Side-chain swaps in a minibinder against a Spiroplasma enzyme

The starting design is a 66-residue minibinder that lays its second and third helices, and the loop between them, against 2-C-methyl-D-erythritol 2,4-cyclodiphosphate synthase from Spiroplasma. All structures and binding effects here come from computation, not measurement.

Target: MQYRVGFSKDTHNLIDGHNIKLGGIEIPSNKSVEAYSDGDILYHSLAEALFGSLGLEDLGQNYNSKNMTEGFDSFIIIFDALNHLNKKNYKISNVDILIELDSPKLGQYKNEIKQKLAKELTISLDQISVKATTTEGNFENIITCYCNLIIYKSEEK

Starting design: NEEDEEEEERRRELKRKLLRKVEKLEEYDPETAERLRKFARRGPSVPMYEKMIDQVEDYREWRRRQ

Binder T32, L36, F39, M52, V56 and Y59 cover a hydrophobic patch formed by target I76 and F79. On one side, binder E31 and R35 pair with charged target residues, and on the other, binder K51 and Q55 meet target D80. Binder R42, S45 and M48 engage the target loop running from N62 to D73. Each mutant is built on the incumbent, the best design so far, and compared with it.

(1) E31K/R35Y/L36S/K51E is predicted to weaken binding severely. No reliable pose emerges, so the new contacts are unknown. The charge reversals probably hurt, since E31 pairs with target K116 and K119, and K51 with target D80. The starting design remains the incumbent.

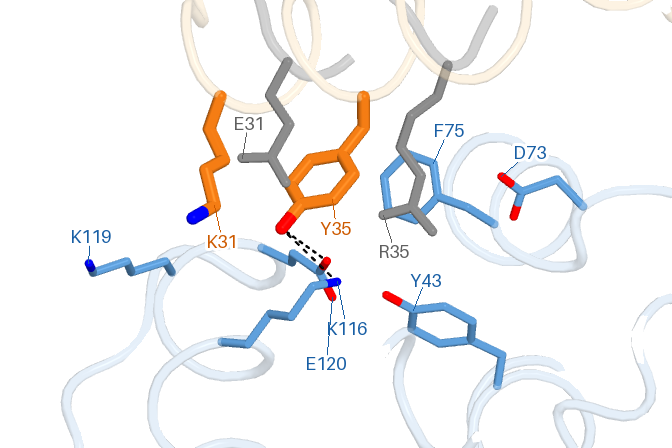
R35Y and E31K near target Y43, D73, K116, K119 and E120, with old side chains gray, new ones orange and target residues blue. In every panel, a dashed line is a polar contact in that particular model; the discussion ignores those that don't recur across predictions.

(2) M48I/K51L/D58P/R65Q underperforms in silico. I48 no longer reaches target Y63, and L51 and P58 give up salt bridges to target D80 and K87. Proline may also strain the third helix. Position 65 has no lasting contact in either form.

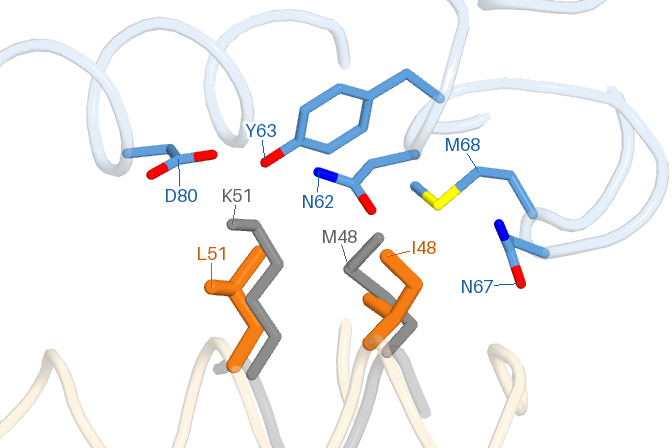
M48I and K51L beside target N62, Y63, N67, M68 and D80.

(3) P44N/P47S/M48W/W62Y is expected to be a much weaker binder, and its placement is uncertain. A rigid tryptophan may not fit where flexible M48 nestles against target N62, Y63, N67 and M68, but the other swaps could equally be responsible.

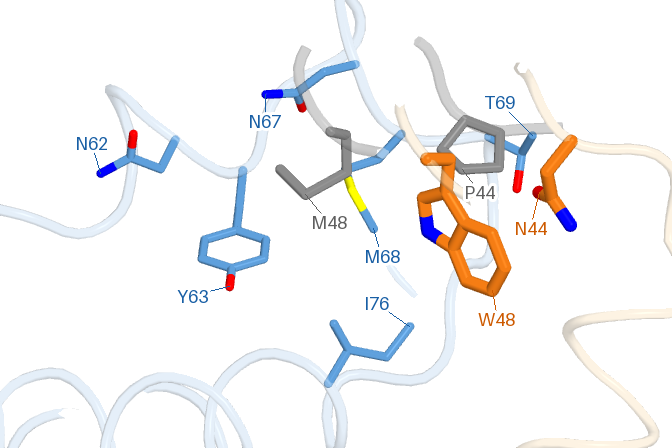
M48W and P44N with target N62, Y63, N67, M68 and T69.

(4) F39I/Q55Y is predicted to diminish binding. I39 keeps target I76 and trades M68 for D73. Y55 retains a hydrogen bond to target D80 and extends to H84, but the salt bridge from binder K51 to target D80 disappears, as does binder M52's contact with target F79. The ring may be too bulky for its neighbors.

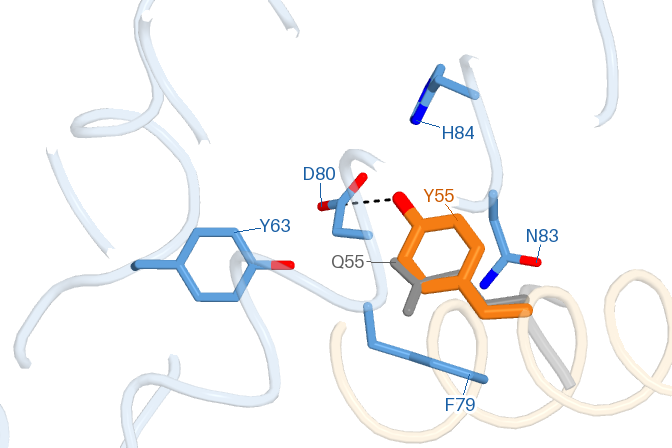
Q55Y among target Y63, F79, D80, N83 and H84.

(5) R42G/P44L is predicted to weaken binding. Glycine cannot make R42's hydrogen bonds to target T69 and the E70 backbone, and L44 finds no steady partner. Binder S45 also loses its backbone pairing with target N67, suggesting that the two loops fit together less closely.

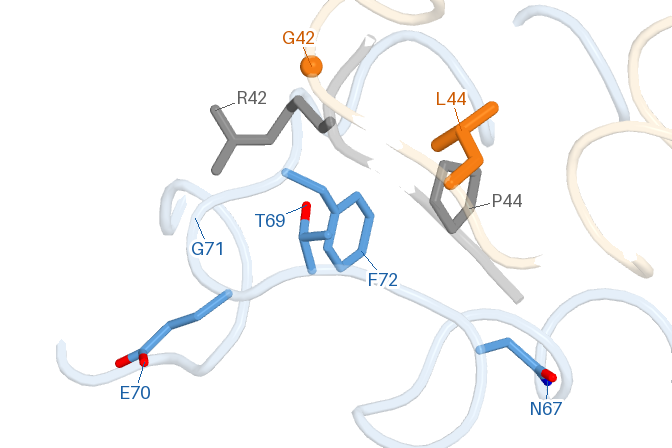
R42G and P44L next to target N67, T69, E70, G71 and F72.

(6) The L36M/V56A mutant underperforms in silico. M36 still rests on target F79, whereas A56 only grazes it. Thinner hydrophobic cover over this ring is a plausible cause, though the swaps are not separated.

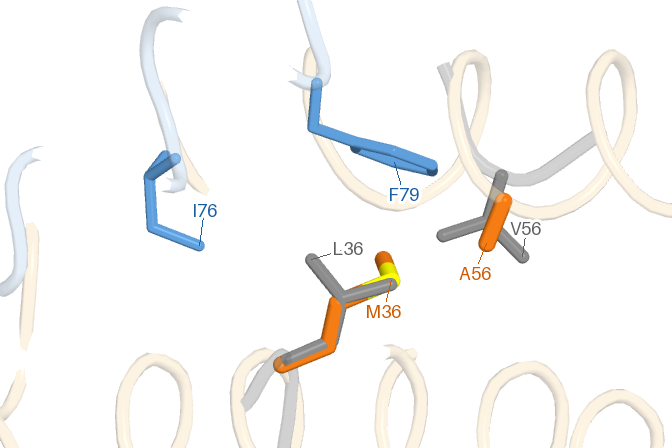
L36M and V56A facing target I76 and F79.

(7) R42D/G43N/K51S/M52Y is predicted to diminish binding sharply. N43 hydrogen-bonds to target T69 and Y52 to target D80, but S51 drops the D80 salt bridge, D42 lacks the bond to target E70, and binder S45 comes away from target N67. The added hydrogen bonds apparently fail to offset these losses.

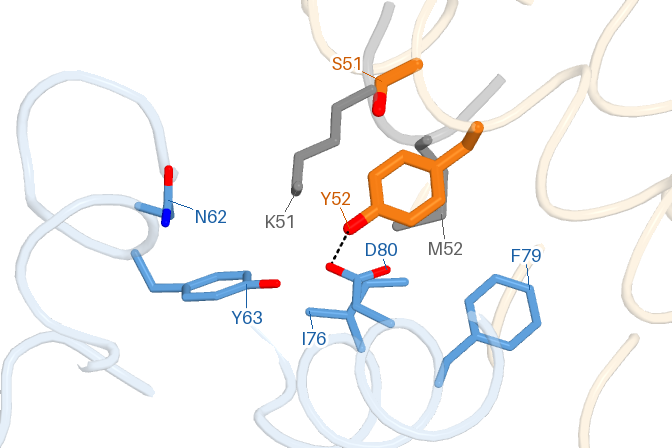
M52Y and K51S near target N62, Y63, I76, F79 and D80.

(8) With R35E/S45N, the design is expected to be a far weaker binder. R35 forms salt bridges with target D73 and E120 and a hydrogen bond with target Y43; E35 forfeits these and sets a negative charge beside D73, which likely repels it. N45 bonds to the target K66 backbone in place of N67, and binder R42 loses its hydrogen bonds to the same loop.

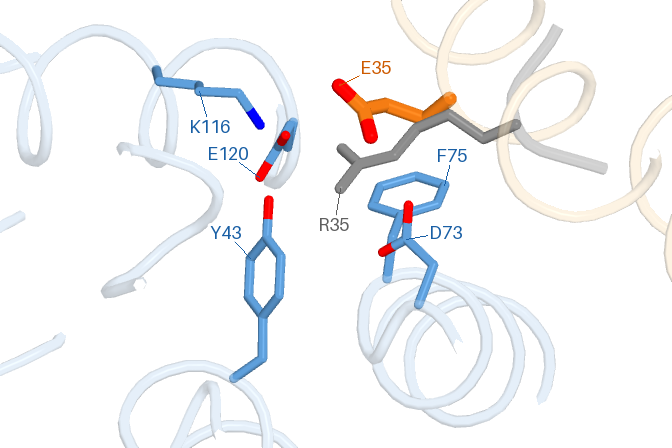
R35E with target Y43, D73, F75, K116 and E120.

(9) E31V/T32V/L36Y/D58S underperforms badly in silico. V32 and Y36 stay against target F79, but V31 and S58 cannot pair with target K116, K119 and K87. Removing acidic partners for lysines at both ends of the site may explain much of the decline.

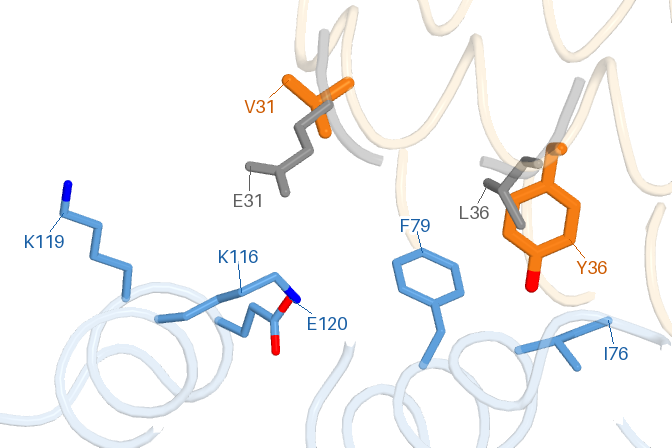
L36Y and E31V beside target I76, F79, K116, K119 and E120.

(10) R35Y/L36V is predicted to leave binding about unchanged, so the incumbent stays. Y35 gives up the arginine's salt bridges but lies against target D73 and F75 and hydrogen-bonds to K116, where arginine faced a like charge. V36 only brushes target F79. In this pairing, neither the charge at 35 nor the full leucine at 36 appears essential.

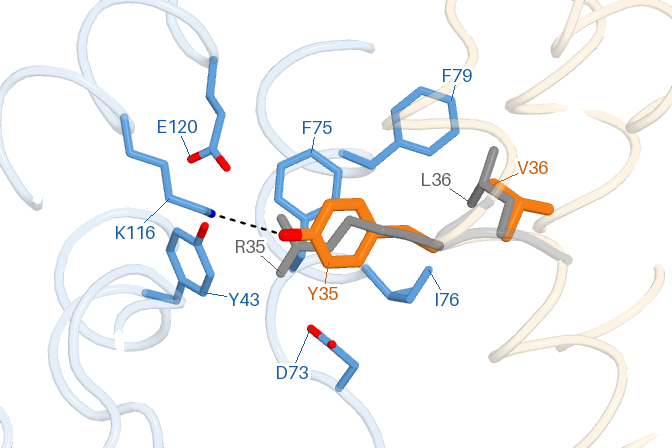
R35Y and L36V near target Y43, D73, F75, I76, F79, K116 and E120.

(11) R35W/R42E/P44S/M48S is predicted to weaken binding greatly. W35 sits against target D73, F75 and I76, but E42 loses hold of the target loop and S48 keeps only glancing contacts. The binder shifts and its L36 leaves target F79, making any one swap hard to blame.

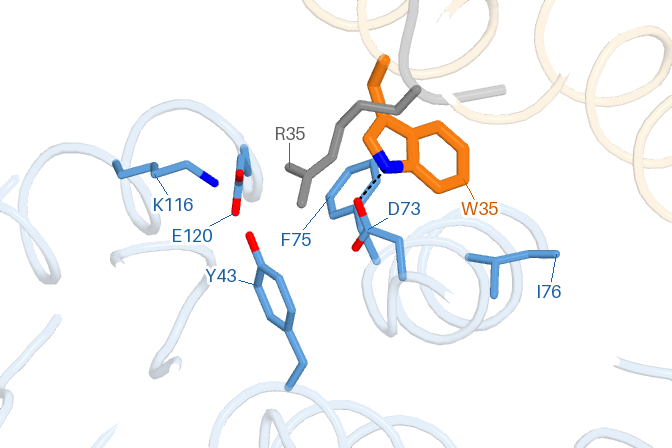
R35W among target Y43, D73, F75, I76, K116 and E120.

(12) M48G/W62F is expected to be a much weaker binder. F62 meets target N86 as the tryptophan does, while G48 surrenders the methionine's packing and merely skims target N67. Binder R42 and S45 lose hydrogen bonds to target T69 and N67. Although S45 gains one to the target K66 backbone, the grip on the loop seems poorer in this combination.

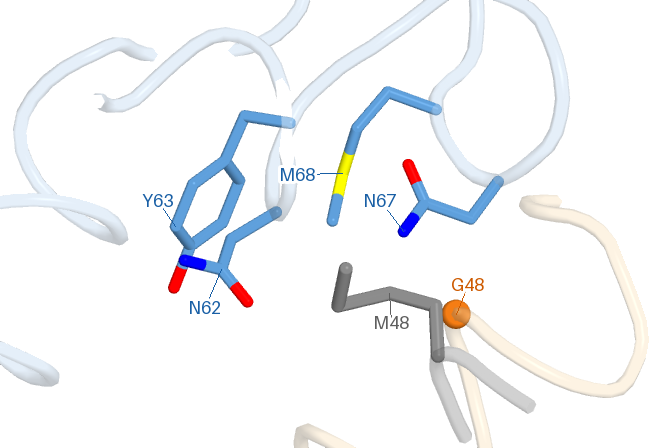
M48G opposite target N62, Y63, N67 and M68.

(13) R42E/G43K/D58N/Y59K underperforms in silico. E42 touches target T69 without the arginine's hydrogen bonds, and K43 has no stable contact. K59 still lies along target F79, but neutral N58 ends the salt bridge with target K87. The lost polar contacts may account for the result.

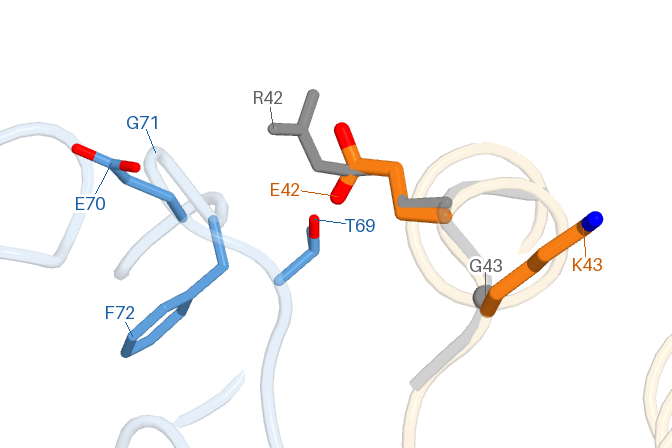
R42E and G43K near target T69, E70, G71 and F72.

(14) P44Q/V56F/W62S/R65Y is predicted to diminish binding heavily, and no trustworthy complex is obtained. F56 could crowd target F79, and S62 removes the ring that rests on target N86, but both explanations are conjecture.

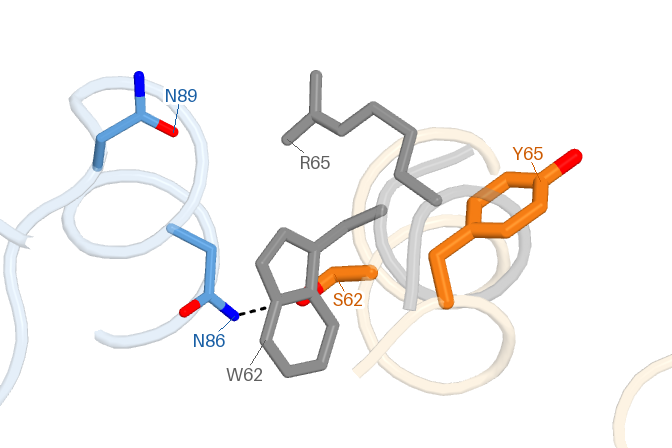
W62S and R65Y with target N86 and N89.

(15) F39Y/R42M/P44E/V56P underperforms by a wide margin in silico, again without a dependable pose. A proline within the third helix could distort the surface covering target F79, and methionine cannot reproduce R42's hydrogen bonds.

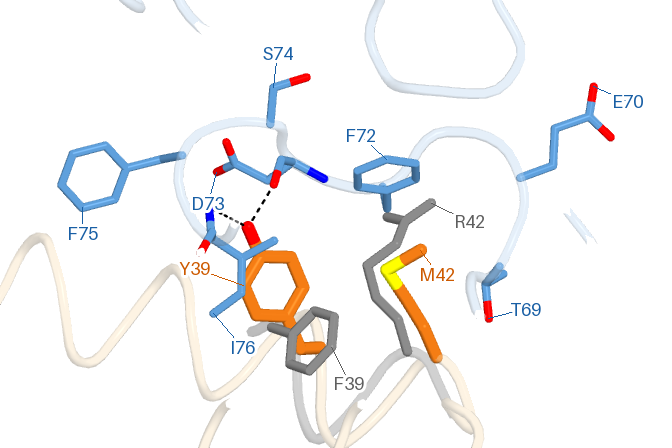
R42M and F39Y beside target T69, E70, F72, D73, F75 and I76.

(16) P44L/Q55S is expected to be a far weaker binder. L44, like the proline, hardly contacts target N67. S55 keeps target F79 and the backbone bond to N83 but loses both packing and hydrogen bonding with D80. Serine may leave this spot underfilled, although P44L could contribute.

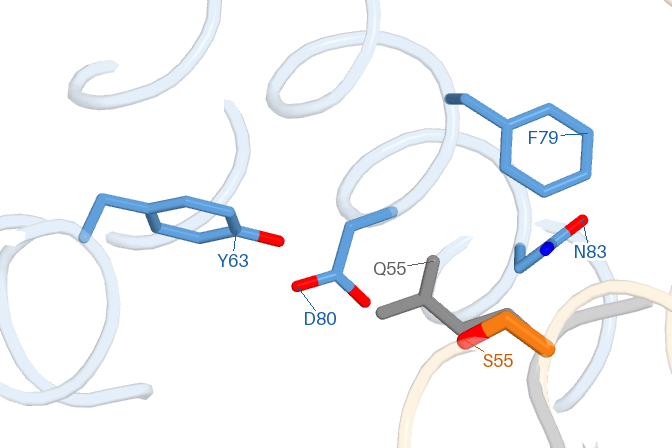
Q55S facing target Y63, F79, D80 and N83.

(17) F39I/Q55L is predicted to strengthen binding and becomes the incumbent. I39 again moves from target M68 to D73 while keeping I76, and binder R42 loses its bond to the target E70 backbone. L55 gives up the hydrogen bond to target D80 but fits against F79, D80 and N83, and binder K51 keeps its salt bridge. Mutant 4 differs only at position 55, so leucine is favored over tyrosine, probably because it fills the space without crowding. The separate effect of F39I is unknown.

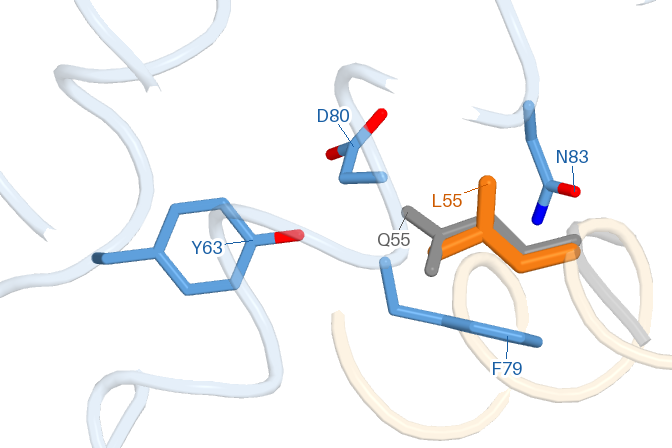
Q55L among target Y63, F79, D80 and N83.

(18) R42H/P44A/S45T/M48G, added to F39I/Q55L, is predicted to boost binding further and is carried forward. Where the incumbent's R42 only grazes target T69, H42 lies against T69, G71 and F72 and bonds to the E70 backbone. The backbones of binder G43 and A44 now hydrogen-bond to target T69; alanine, unlike proline, has an amide hydrogen to offer. T45 keeps the backbone pairing with target N67 and adds K66. Binder K51 leaves target D80 for the N62 backbone. G48 sheds the methionine's packing as in mutant 12, yet here the closer pairing of the loops may compensate. No swap can be credited alone.

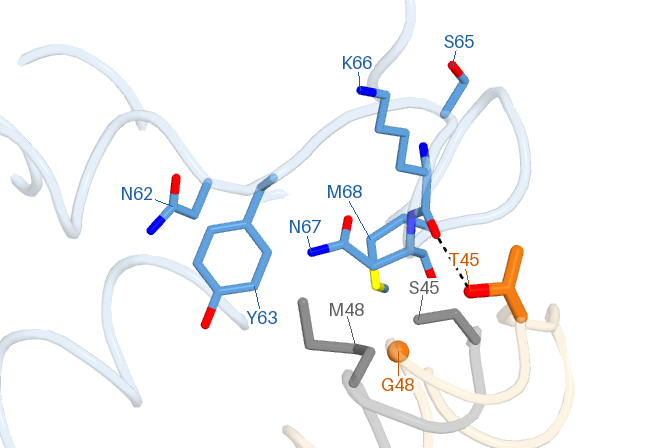
S45T and M48G beside target N62, Y63, S65, K66, N67 and M68.

The best design overall carries F39I/R42H/P44A/S45T/M48G/Q55L. It far outperforms the start in silico, and its interface is modelled with confidence.

Final design: NEEDEEEEERRRELKRKLLRKVEKLEEYDPETAERLRKIARHGATVPGYEKMIDLVEDYREWRRRQ

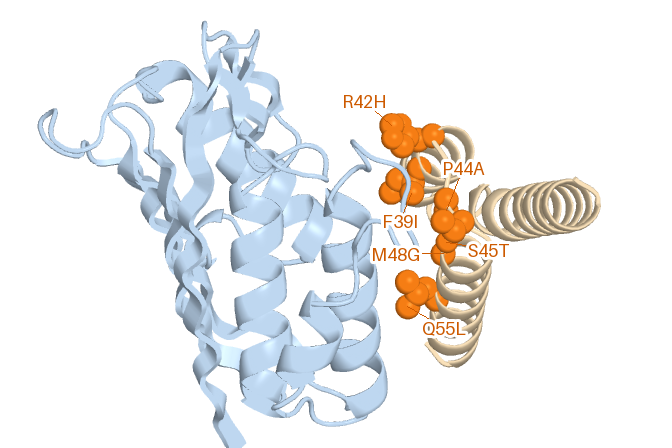
The whole final complex, with the target pale blue, the binder pale orange and side chains that differ from the start as orange spheres.

For this target, the predictions favor a largely hydrophobic face over its I76 and F79, supplied by binder T32, L36, I39, M52, L55 and Y59, with valine retained at 56 and W62 against target N86. Position 55 appears best served by a medium-sized aliphatic side chain. Along target K66 to F72, they favor close backbone hydrogen bonding, achieved with binder H42, G43, A44 and T45 together. Glycine at 48 is supported only alongside that remodelled loop.

At the edges, the favored design keeps acids at binder 31 and 58 for target K119 and K87, lysine at 51 against target N62 and Y63, and arginine at 35 for target D73 and E120, although tyrosine is tolerated there with L36V. On the evidence of combined swaps, the predictions argue against acids at binder 35 or 42, serine or tyrosine at 55, new prolines at 56 or 58, and stripping the target's lysines of their acidic partners.